The target is a proteasome assembly chaperone 4-like protein from Thoracicalcarea, possibly a single domain of it. The site spans two helices and their neighbouring loops, and the binder is an antibody Fv. All structures and binding outcomes here are computed, and none has been measured.

Target sequence: MVEPAEPRLGTHSFNCRHQSSIVHCQVLRLADSFFLWLADSPSFQQLAVGMPRGPEAVSSLLLNQGVRGQSDQLASRLARRTGKQVFVSCNVNLEDAALRQALEARVVEELKECPDKF

Starting design: VH: QVQLVESGGGVVQPGRSLRLSCAASGFTFSSYTMHWVRQAPGKGLEWVAVIFYNTGSKYYTDSVKGRFTISRDNSKNTLYLQMNTLRAEDTAVYYCARIPQTGRLSFLLYFEVWGKGTTVTVSS VL: DIQMTQSPSSLSASVGDRVTITCRASQSIIDNLNWYQQKPGKAPKLLIYAASKLQSGVPSRFSGSGSGTDFTLTISSLQPEDFATYYCQQTMWLPFTFGGGTKVEIK

The two are predicted to dock like this:
Amino acid sequence: MVEPAEPRLGTHSFNCRHQSSIVHCQVLRLADSFFLWLADSPSFQQLAVGMPRGPEAVSSLLLNQGVRGQSDQLASRLARRTGKQVFVSCNVNLEDAALRQALEARVVEELKECPDKF
Amino acid sequence: QVQLVESGGGVVQPGRSLRLSCAASGFTFSSYTMHWVRQAPGKGLEWVAVIFYNTGSKYYTDSVKGRFTISRDNSKNTLYLQMNTLRAEDTAVYYCARIPQTGRLSFLLYFEVWGKGTTVTVSS
Amino acid sequence: DIQMTQSPSSLSASVGDRVTITCRASQSIIDNLNWYQQKPGKAPKLLIYAASKLQSGVPSRFSGSGSGTDFTLTISSLQPEDFATYYCQQTMWLPFTFGGGTKVEIK
Repeated sequence: MVEPAEPRLGTHSFNCRHQSSIVHCQVLRLADSFFLWLADSPSFQQLAVGMPRGPEAVSSLLLNQGVRGQSDQLASRLARRTGKQVFVSCNVNLEDAALRQALEARVVEELKECPDKF
Repeated sequence: QVQLVESGGGVVQPGRSLRLSCAASGFTFSSYTMHWVRQAPGKGLEWVAVIFYNTGSKYYTDSVKGRFTISRDNSKNTLYLQMNTLRAEDTAVYYCARIPQTGRLSFLLYFEVWGKGTTVTVSS
Repeated sequence: DIQMTQSPSSLSASVGDRVTITCRASQSIIDNLNWYQQKPGKAPKLLIYAASKLQSGVPSRFSGSGSGTDFTLTISSLQPEDFATYYCQQTMWLPFTFGGGTKVEIK
């Protein structure tokens, strides 16, 4: 009989470079979920959870201190893509569509390149 | 050999319900995330719904939210699509499809195995 | 939702011709782009995934290229069995949307 692999807690770091700025990205891998922290400085101003539920992506904004990080939208998108519960703390203004798309692309790229870290 | 076979299609009036089934064989069904895709007559492909193998999470295209329910019974190797409050625009061939196993080893997404399809016609 | 614009909607070509089909995404999808072939009355068949990776069992005359928003499927020497409709599909974000299709007809 094959048992499922035990989930291992782990941390993983990478960066998103866009124009002249760097967004730091950290992943905490949990059992069947992960936490993603995104910031250009030490900051924790927003937190959302993306829940794997039908009929649509469901997310809740758990902390919001005014940054326009769109943590709930990113958590929902990642939960829908991975089938996992996803926590996102995005502490960078993502109203700039170019930056938002670059950051989202970088996260998906890392997820595909290093799936075991998520 | 890997096989998906849909059934349960038919001709029904608007507002009625149908349940589609997709019988799976030749693989460990419980380990795979499953999808429904439909194709209206003479039209292109439209993604309908997904159910994830691990969490059982479900997602739907906007036009069917609140009316359709995807589900699975792993003991019967069967995927379902409950279609309530059917509309004329739901008329289509419905395919079930399997993606590669996802998780720690891969997050690749493509429909590698398709069923033959079952036809749903909604007309007055 | 990410829109996929596929062109041309149809084309006619002779056996042996080089055929190209294009697909454009309304936003970057990196390489999260698949190509499918569908013959009348049949389910779609995967040809290419991750923009350029050839599925097992698919003839090498099929190739895919592109990244970001612009993608191309190429058939280097069209064969009689390639008469079909071809669809691109993005898998960056749900809902996974398909292009409108390109019907390839034998001249």

Numbering runs sequentially along each chain rather than following an antibody scheme. Binder residues are marked VH or VL, and unmarked residues are the target's.

The first trial makes VH K58I and VL L94D. VH Lys58, in CDR-H2, grazes Gly54 and Pro55, while VL Leu94, in CDR-L3, rests against Arg80. Upon these changes, the complex is predicted to form more readily, and both carry forward. VH Ile58 packs against those two loop residues, and VL Asp94 adds a salt bridge to Arg80. A nonpolar side chain beside proline and an acid beside arginine could each help.

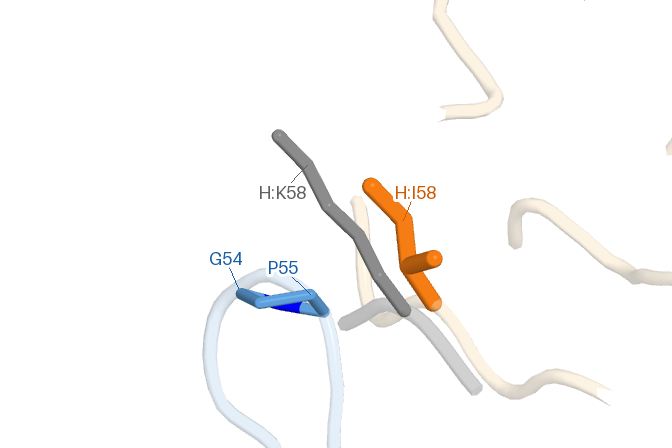
VH K58I beside Gly54 and Pro55, with the old side chain gray, the new one orange and target residues blue. Throughout, dashed lines are the polar contacts of just the one model drawn; some don't hold up in repeat predictions, and the text doesn't count them.

Trial 2 makes VH Y59T and VH F107V. VH Tyr59 touches Glu56, Ala57 and Arg80, and VH Phe107, in CDR-H3, lies against Thr82, Leu111 and Pro115. The modelled interface binds better, so this variant becomes the running best. VH Thr59 retains only Arg80, while the backbone of VH Val107 hydrogen-bonds to Arg81. Smaller side chains may let the loops settle more comfortably despite the lost packing.

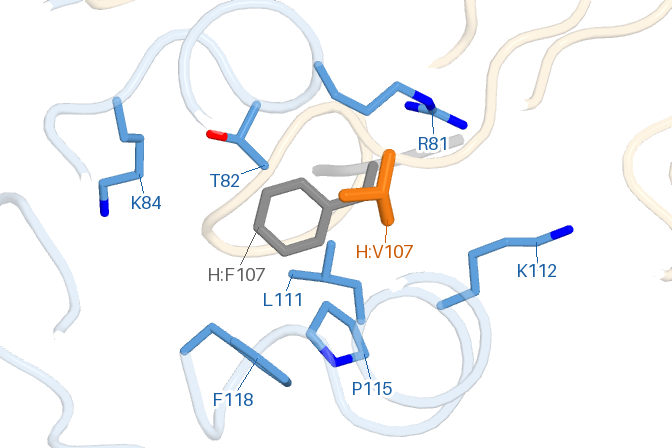
VH F107V with Arg81, Thr82, Leu111 and Pro115.

Trial 3 pairs VH I58F with VL D31E. VH Ile58 sits on Pro55, and VL Asp31, in CDR-L1, forms a salt bridge with Lys112. The variant is predicted to bind worse and is dropped. VH Phe58 shifts to Gly54, and VL Glu31 makes no lasting contact. Glutamate preserves the charge, but its extra length may misplace it.

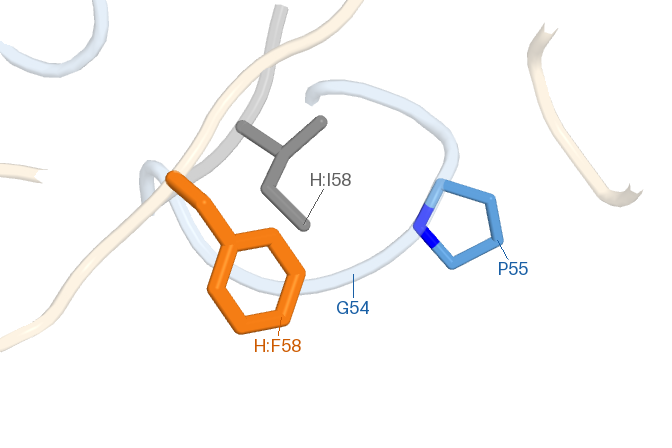
VH I58F beside Gly54 and Pro55.

Trial 4 combines VH I58L, at the Pro55 contact, with VH S106D, where serine only brushes Arg81. The complex is expected to form about as readily, leaving the running best unchanged. VH Leu58 skims Arg53 and Gly54, and VH Asp106 finds no steady partner. New packing by VH Leu105 on Phe118 and VH Val107 on Leu111 may offset the loss of Pro55.

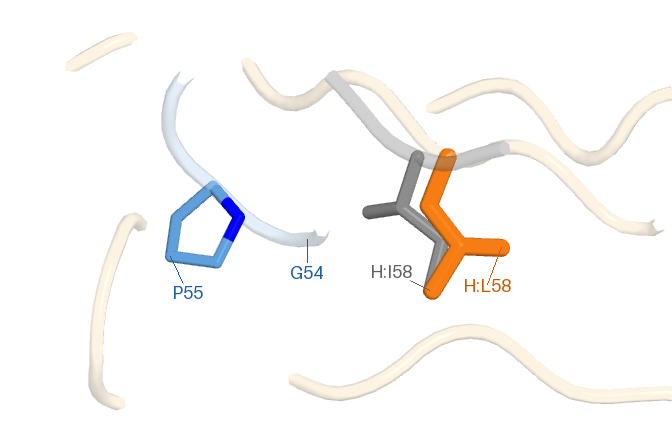
VH I58L beside Gly54 and Pro55.

Trial 5 makes VH V107E, VL I30K and VL D31T. The original residues respectively bond to Arg81 through the backbone, pack against Ala105 and Glu109, and pair with Lys112. The predicted interface binds far worse, and the changes are discarded. No reliable pose emerges, so any explanation is tentative, but two nonpolar residues become charged just as the acid facing Lys112 disappears.

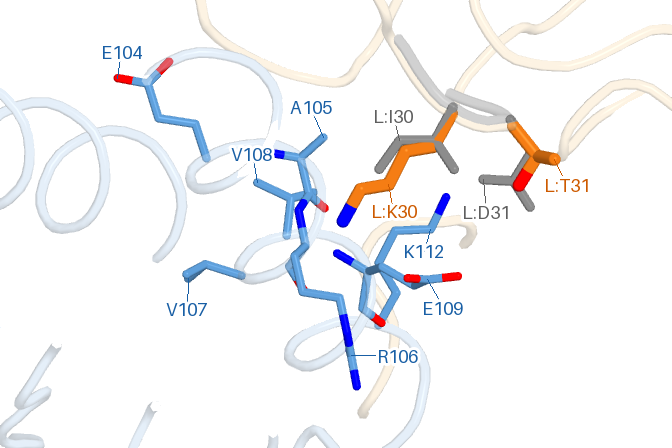
VL I30K and D31T on the earlier pose, near Ala105, Val108, Glu109 and Lys112.

Trial 6 makes VH S57A, VH S106G and VL S28I. VH Ser57 hydrogen-bonds to the Pro52 backbone and touches Gly83, VH Ser106 brushes Arg81, and VL Ser28 has no stable contact. The variant is computed to bind better, and all three changes stay. VH Ala57 simply packs on Pro52, VL Ile28 grazes Gln101 and Ala105, and the VH Gly106 backbone bonds to Arg81. Glycine's flexibility may help reseat CDR-H3, where VH Leu105 gains Thr82, VH Val107 gains Pro115, and VH Arg104 leaves the like-charged Arg29.

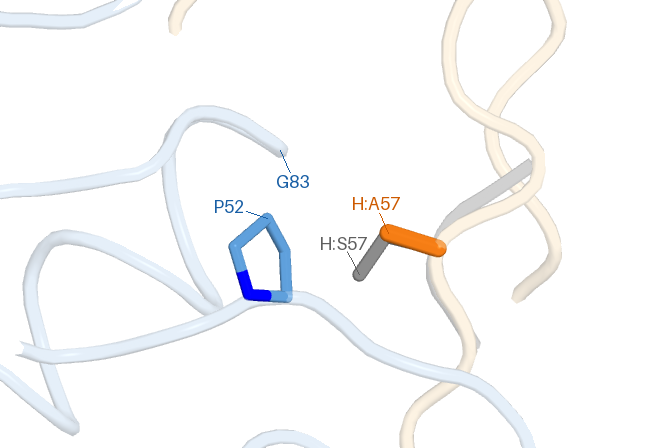
VH S57A beside Pro52 and Gly83.

Trial 7 pairs VH F52P with VL Q27N. VH Phe52 covers Thr82 and Gly83, and VL Gln27 touches Gln101. The complex is predicted to form far less readily, so neither is kept. The Fv adopts a different pose, with VH Pro52 making no steady contact and VL Asn27 against Pro42. Proline removes the aromatic surface and may also distort CDR-H2.

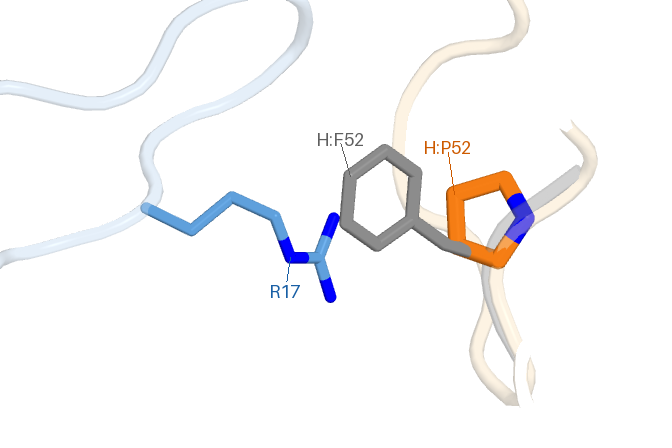
VH F52P near Arg17, with the earlier binder laid onto the variant's pose.

Trial 8 makes VH L105R, VH G106T and VL D31Y. VH Leu105 nestles among Thr82, Lys84, Leu111 and Pro115, VH Gly106 bonds to Arg81, and VL Asp31 pairs with Lys112. The modelled interface binds far worse, and the running best stands. The complex cannot be placed with confidence. Arginine in a partly nonpolar patch beside Lys84, a stiffer loop and the missing acid are all plausible causes.

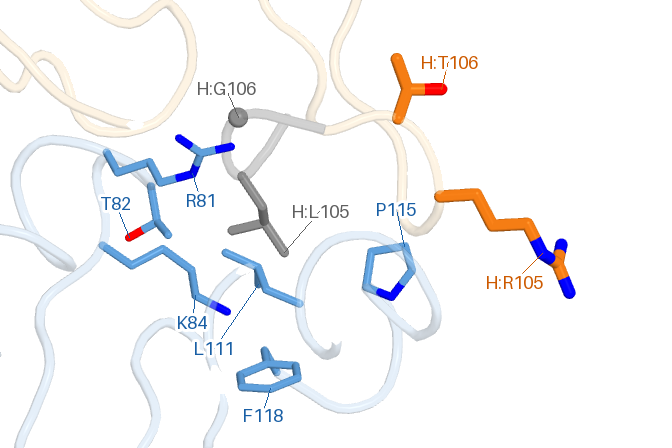
VH L105R and G106T on the earlier pose, near Arg81, Thr82, Lys84, Leu111 and Pro115.

Trial 9 makes VL D31T and VL N32F. Besides the VL Asp31 salt bridge to Lys112, this alters VL Asn32, which hydrogen-bonds to both Arg81 and Lys112. The variant is expected to bind far worse and is set aside. VL Thr31 hardly reaches Lys112, VL Phe32 packs against Val108 and Lys112, and VH Arg104 returns to Arg29. Nonpolar packing apparently cannot replace the polar partners of these basic residues.

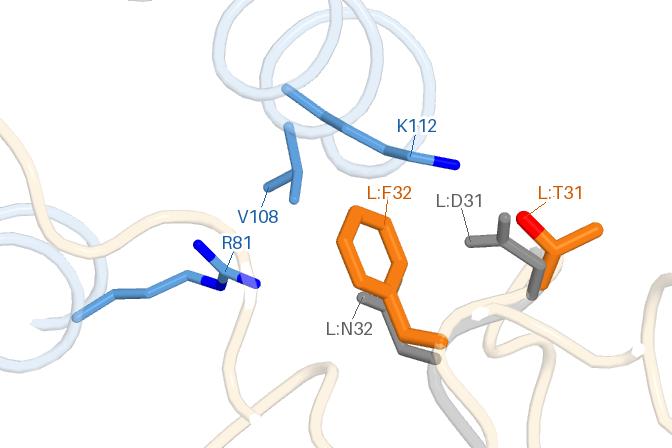
VL D31T and N32F with Arg81, Val108 and Lys112.

Trial 10 combines VH L105F, in the patch around Leu111 and Pro115, with VL D94K, at the Arg80 salt bridge. The complex is computed to form far less readily, and both changes are dropped. There is no dependable pose to inspect, but lysine would be expected to repel Arg80, and phenylalanine may fit the patch less well than leucine.

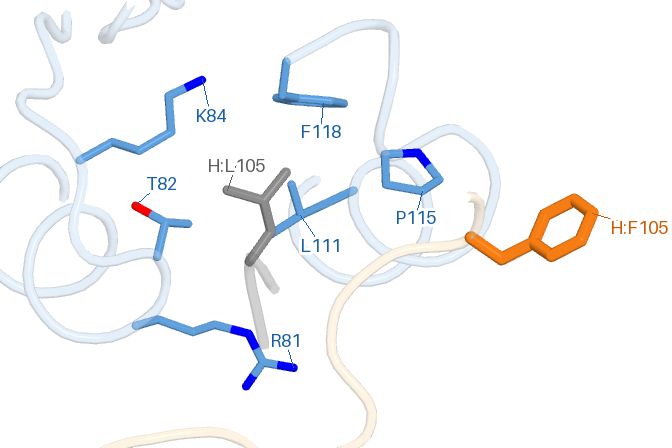
VH L105F on the earlier pose, near Thr82, Lys84, Leu111 and Pro115.

Trial 11 makes VH I58P and VL I30L. VH Ile58 rests on Pro55, and VL Ile30 on Ala105, Val108 and Glu109. The predicted interface binds worse, so the running best is retained. VL Leu30 keeps all those partners, whereas VH Pro58 only grazes Gly54. Losing Pro55 is not a full explanation, since trial 4 tolerates that, and proline may additionally strain the backbone.

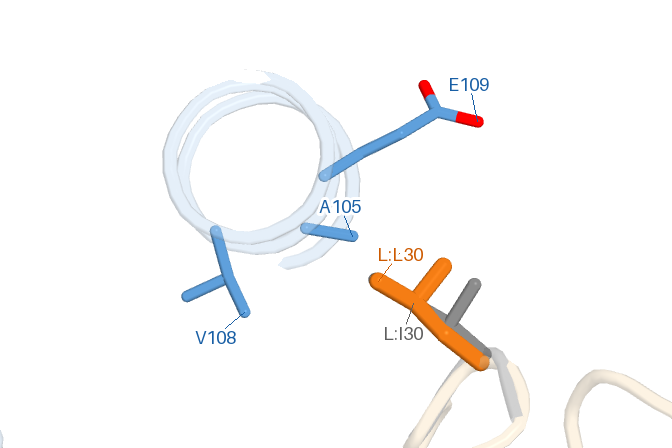
VL I30L against Ala105, Val108 and Glu109.

Trial 12 makes VH L105Y, VL N32D and VL D94G. VH Leu105 fills its patch by Leu111, VL Asn32 links Arg81 and Lys112, and VL Asp94 pairs with Arg80. The variant is predicted to bind worse and is not kept. VL Asp32 forms salt bridges with both its partners, but VH Tyr105 touches only Lys84, VL Gly94 scarcely meets Arg80, and VH Thr59 loses Arg80. These losses probably outweigh any benefit from the new acid.

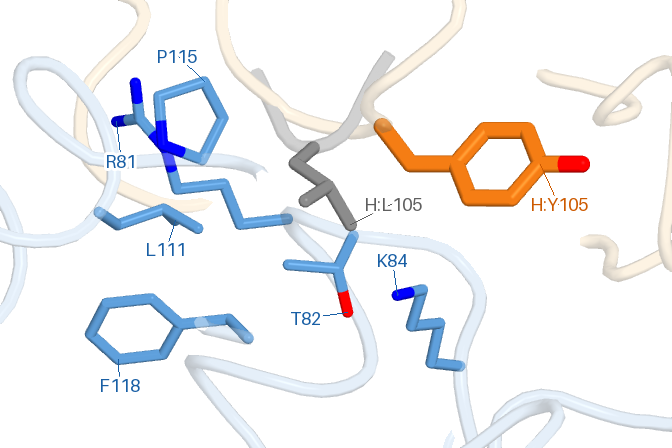
VH L105Y with Thr82, Lys84, Leu111 and Pro115.

Trial 13 makes VH T59E, VL N32Y and VL W93K. VH Thr59 touches Arg80, and VL Asn32 bonds to Arg81 and Lys112. VL Trp93 lies between the helices against Arg77, Leu78, Arg81, Glu104 and Val108, hydrogen-bonding to Glu104. The complex is expected to form far less readily, and the variant is discarded. No trustworthy pose results. Lysine probably cannot fill the tryptophan's groove, which is lined with arginines, and tyrosine may crowd Arg81 and Lys112.

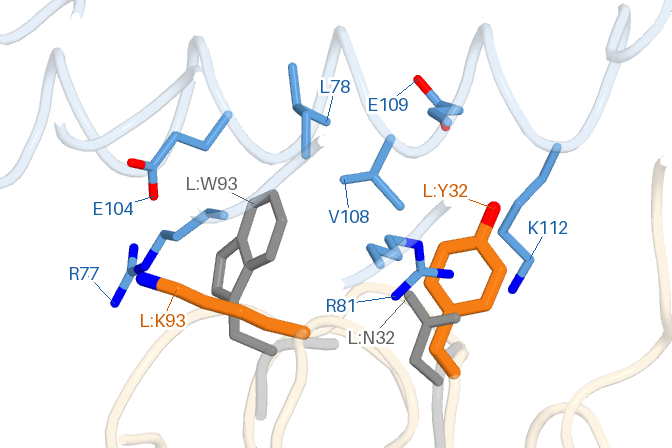
VL W93K and N32Y on the earlier pose, near Arg77, Leu78, Arg81, Glu104, Val108 and Lys112.

Trial 14 makes VH F52Y, VL N32Y and VL W93F, altering the contact with Thr82 and Gly83, the link between Arg81 and Lys112, and the residue in the groove. The modelled interface binds far worse, and none is adopted. Again the pose is uncertain. Phenylalanine cannot supply tryptophan's hydrogen bond to Glu104, but the tyrosine at VL 32, shared with trial 13, could equally be responsible.

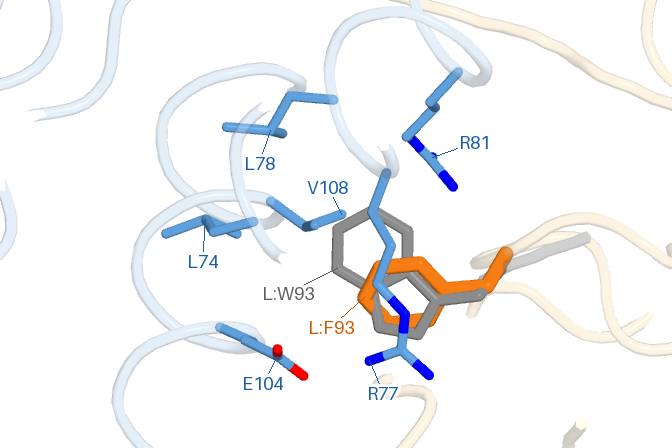
VL W93F on the earlier pose, near Arg77, Leu78, Arg81, Glu104 and Val108.

The best design overall comes from trial 6 and carries VH S57A, K58I, Y59T, S106G and F107V with VL S28I and L94D. It has a confidently modelled interface and is predicted to bind far better than the start.

Final design: VH: QVQLVESGGGVVQPGRSLRLSCAASGFTFSSYTMHWVRQAPGKGLEWVAVIFYNTGAITYTDSVKGRFTISRDNSKNTLYLQMNTLRAEDTAVYYCARIPQTGRLGVLLYFEVWGKGTTVTVSS VL: DIQMTQSPSSLSASVGDRVTITCRASQIIIDNLNWYQQKPGKAPKLLIYAASKLQSGVPSRFSGSGSGTDFTLTISSLQPEDFATYYCQQTMWDPFTFGGGTKVEIK

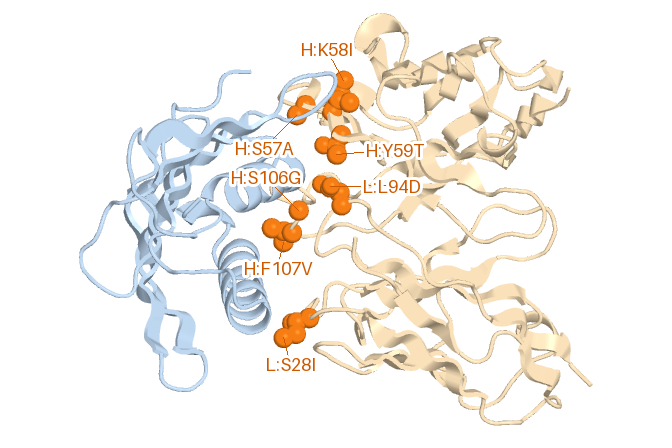
The final complex, with the target pale blue, the binder pale orange and side chains that differ from the start as orange spheres.

Because every trial combines changes, individual preferences remain inferences. The predictions favor a binder that answers the target's basic residues with compact polar groups: aspartate at VL 94 for Arg80, aspartate at VL 31 for Lys112, and asparagine at VL 32 between Arg81 and Lys112. Arg81 also takes backbone hydrogen bonds from VH Gly106, VL Thr91 and VL Met92.

For packing, they favor tryptophan at VL 93 between the helices, phenylalanine at VH 52 over Thr82 and Gly83, and leucine at VH 105 by Leu111 and Pro115. Aliphatic side chains suit VL 30 and VH 58, and small ones suit VH 57, 59, 106 and 107. The predictions argue against aromatics at VL 32 or VH 105, prolines at VH 52 or 58, new positive charges near the basic residues, and giving up either aspartate.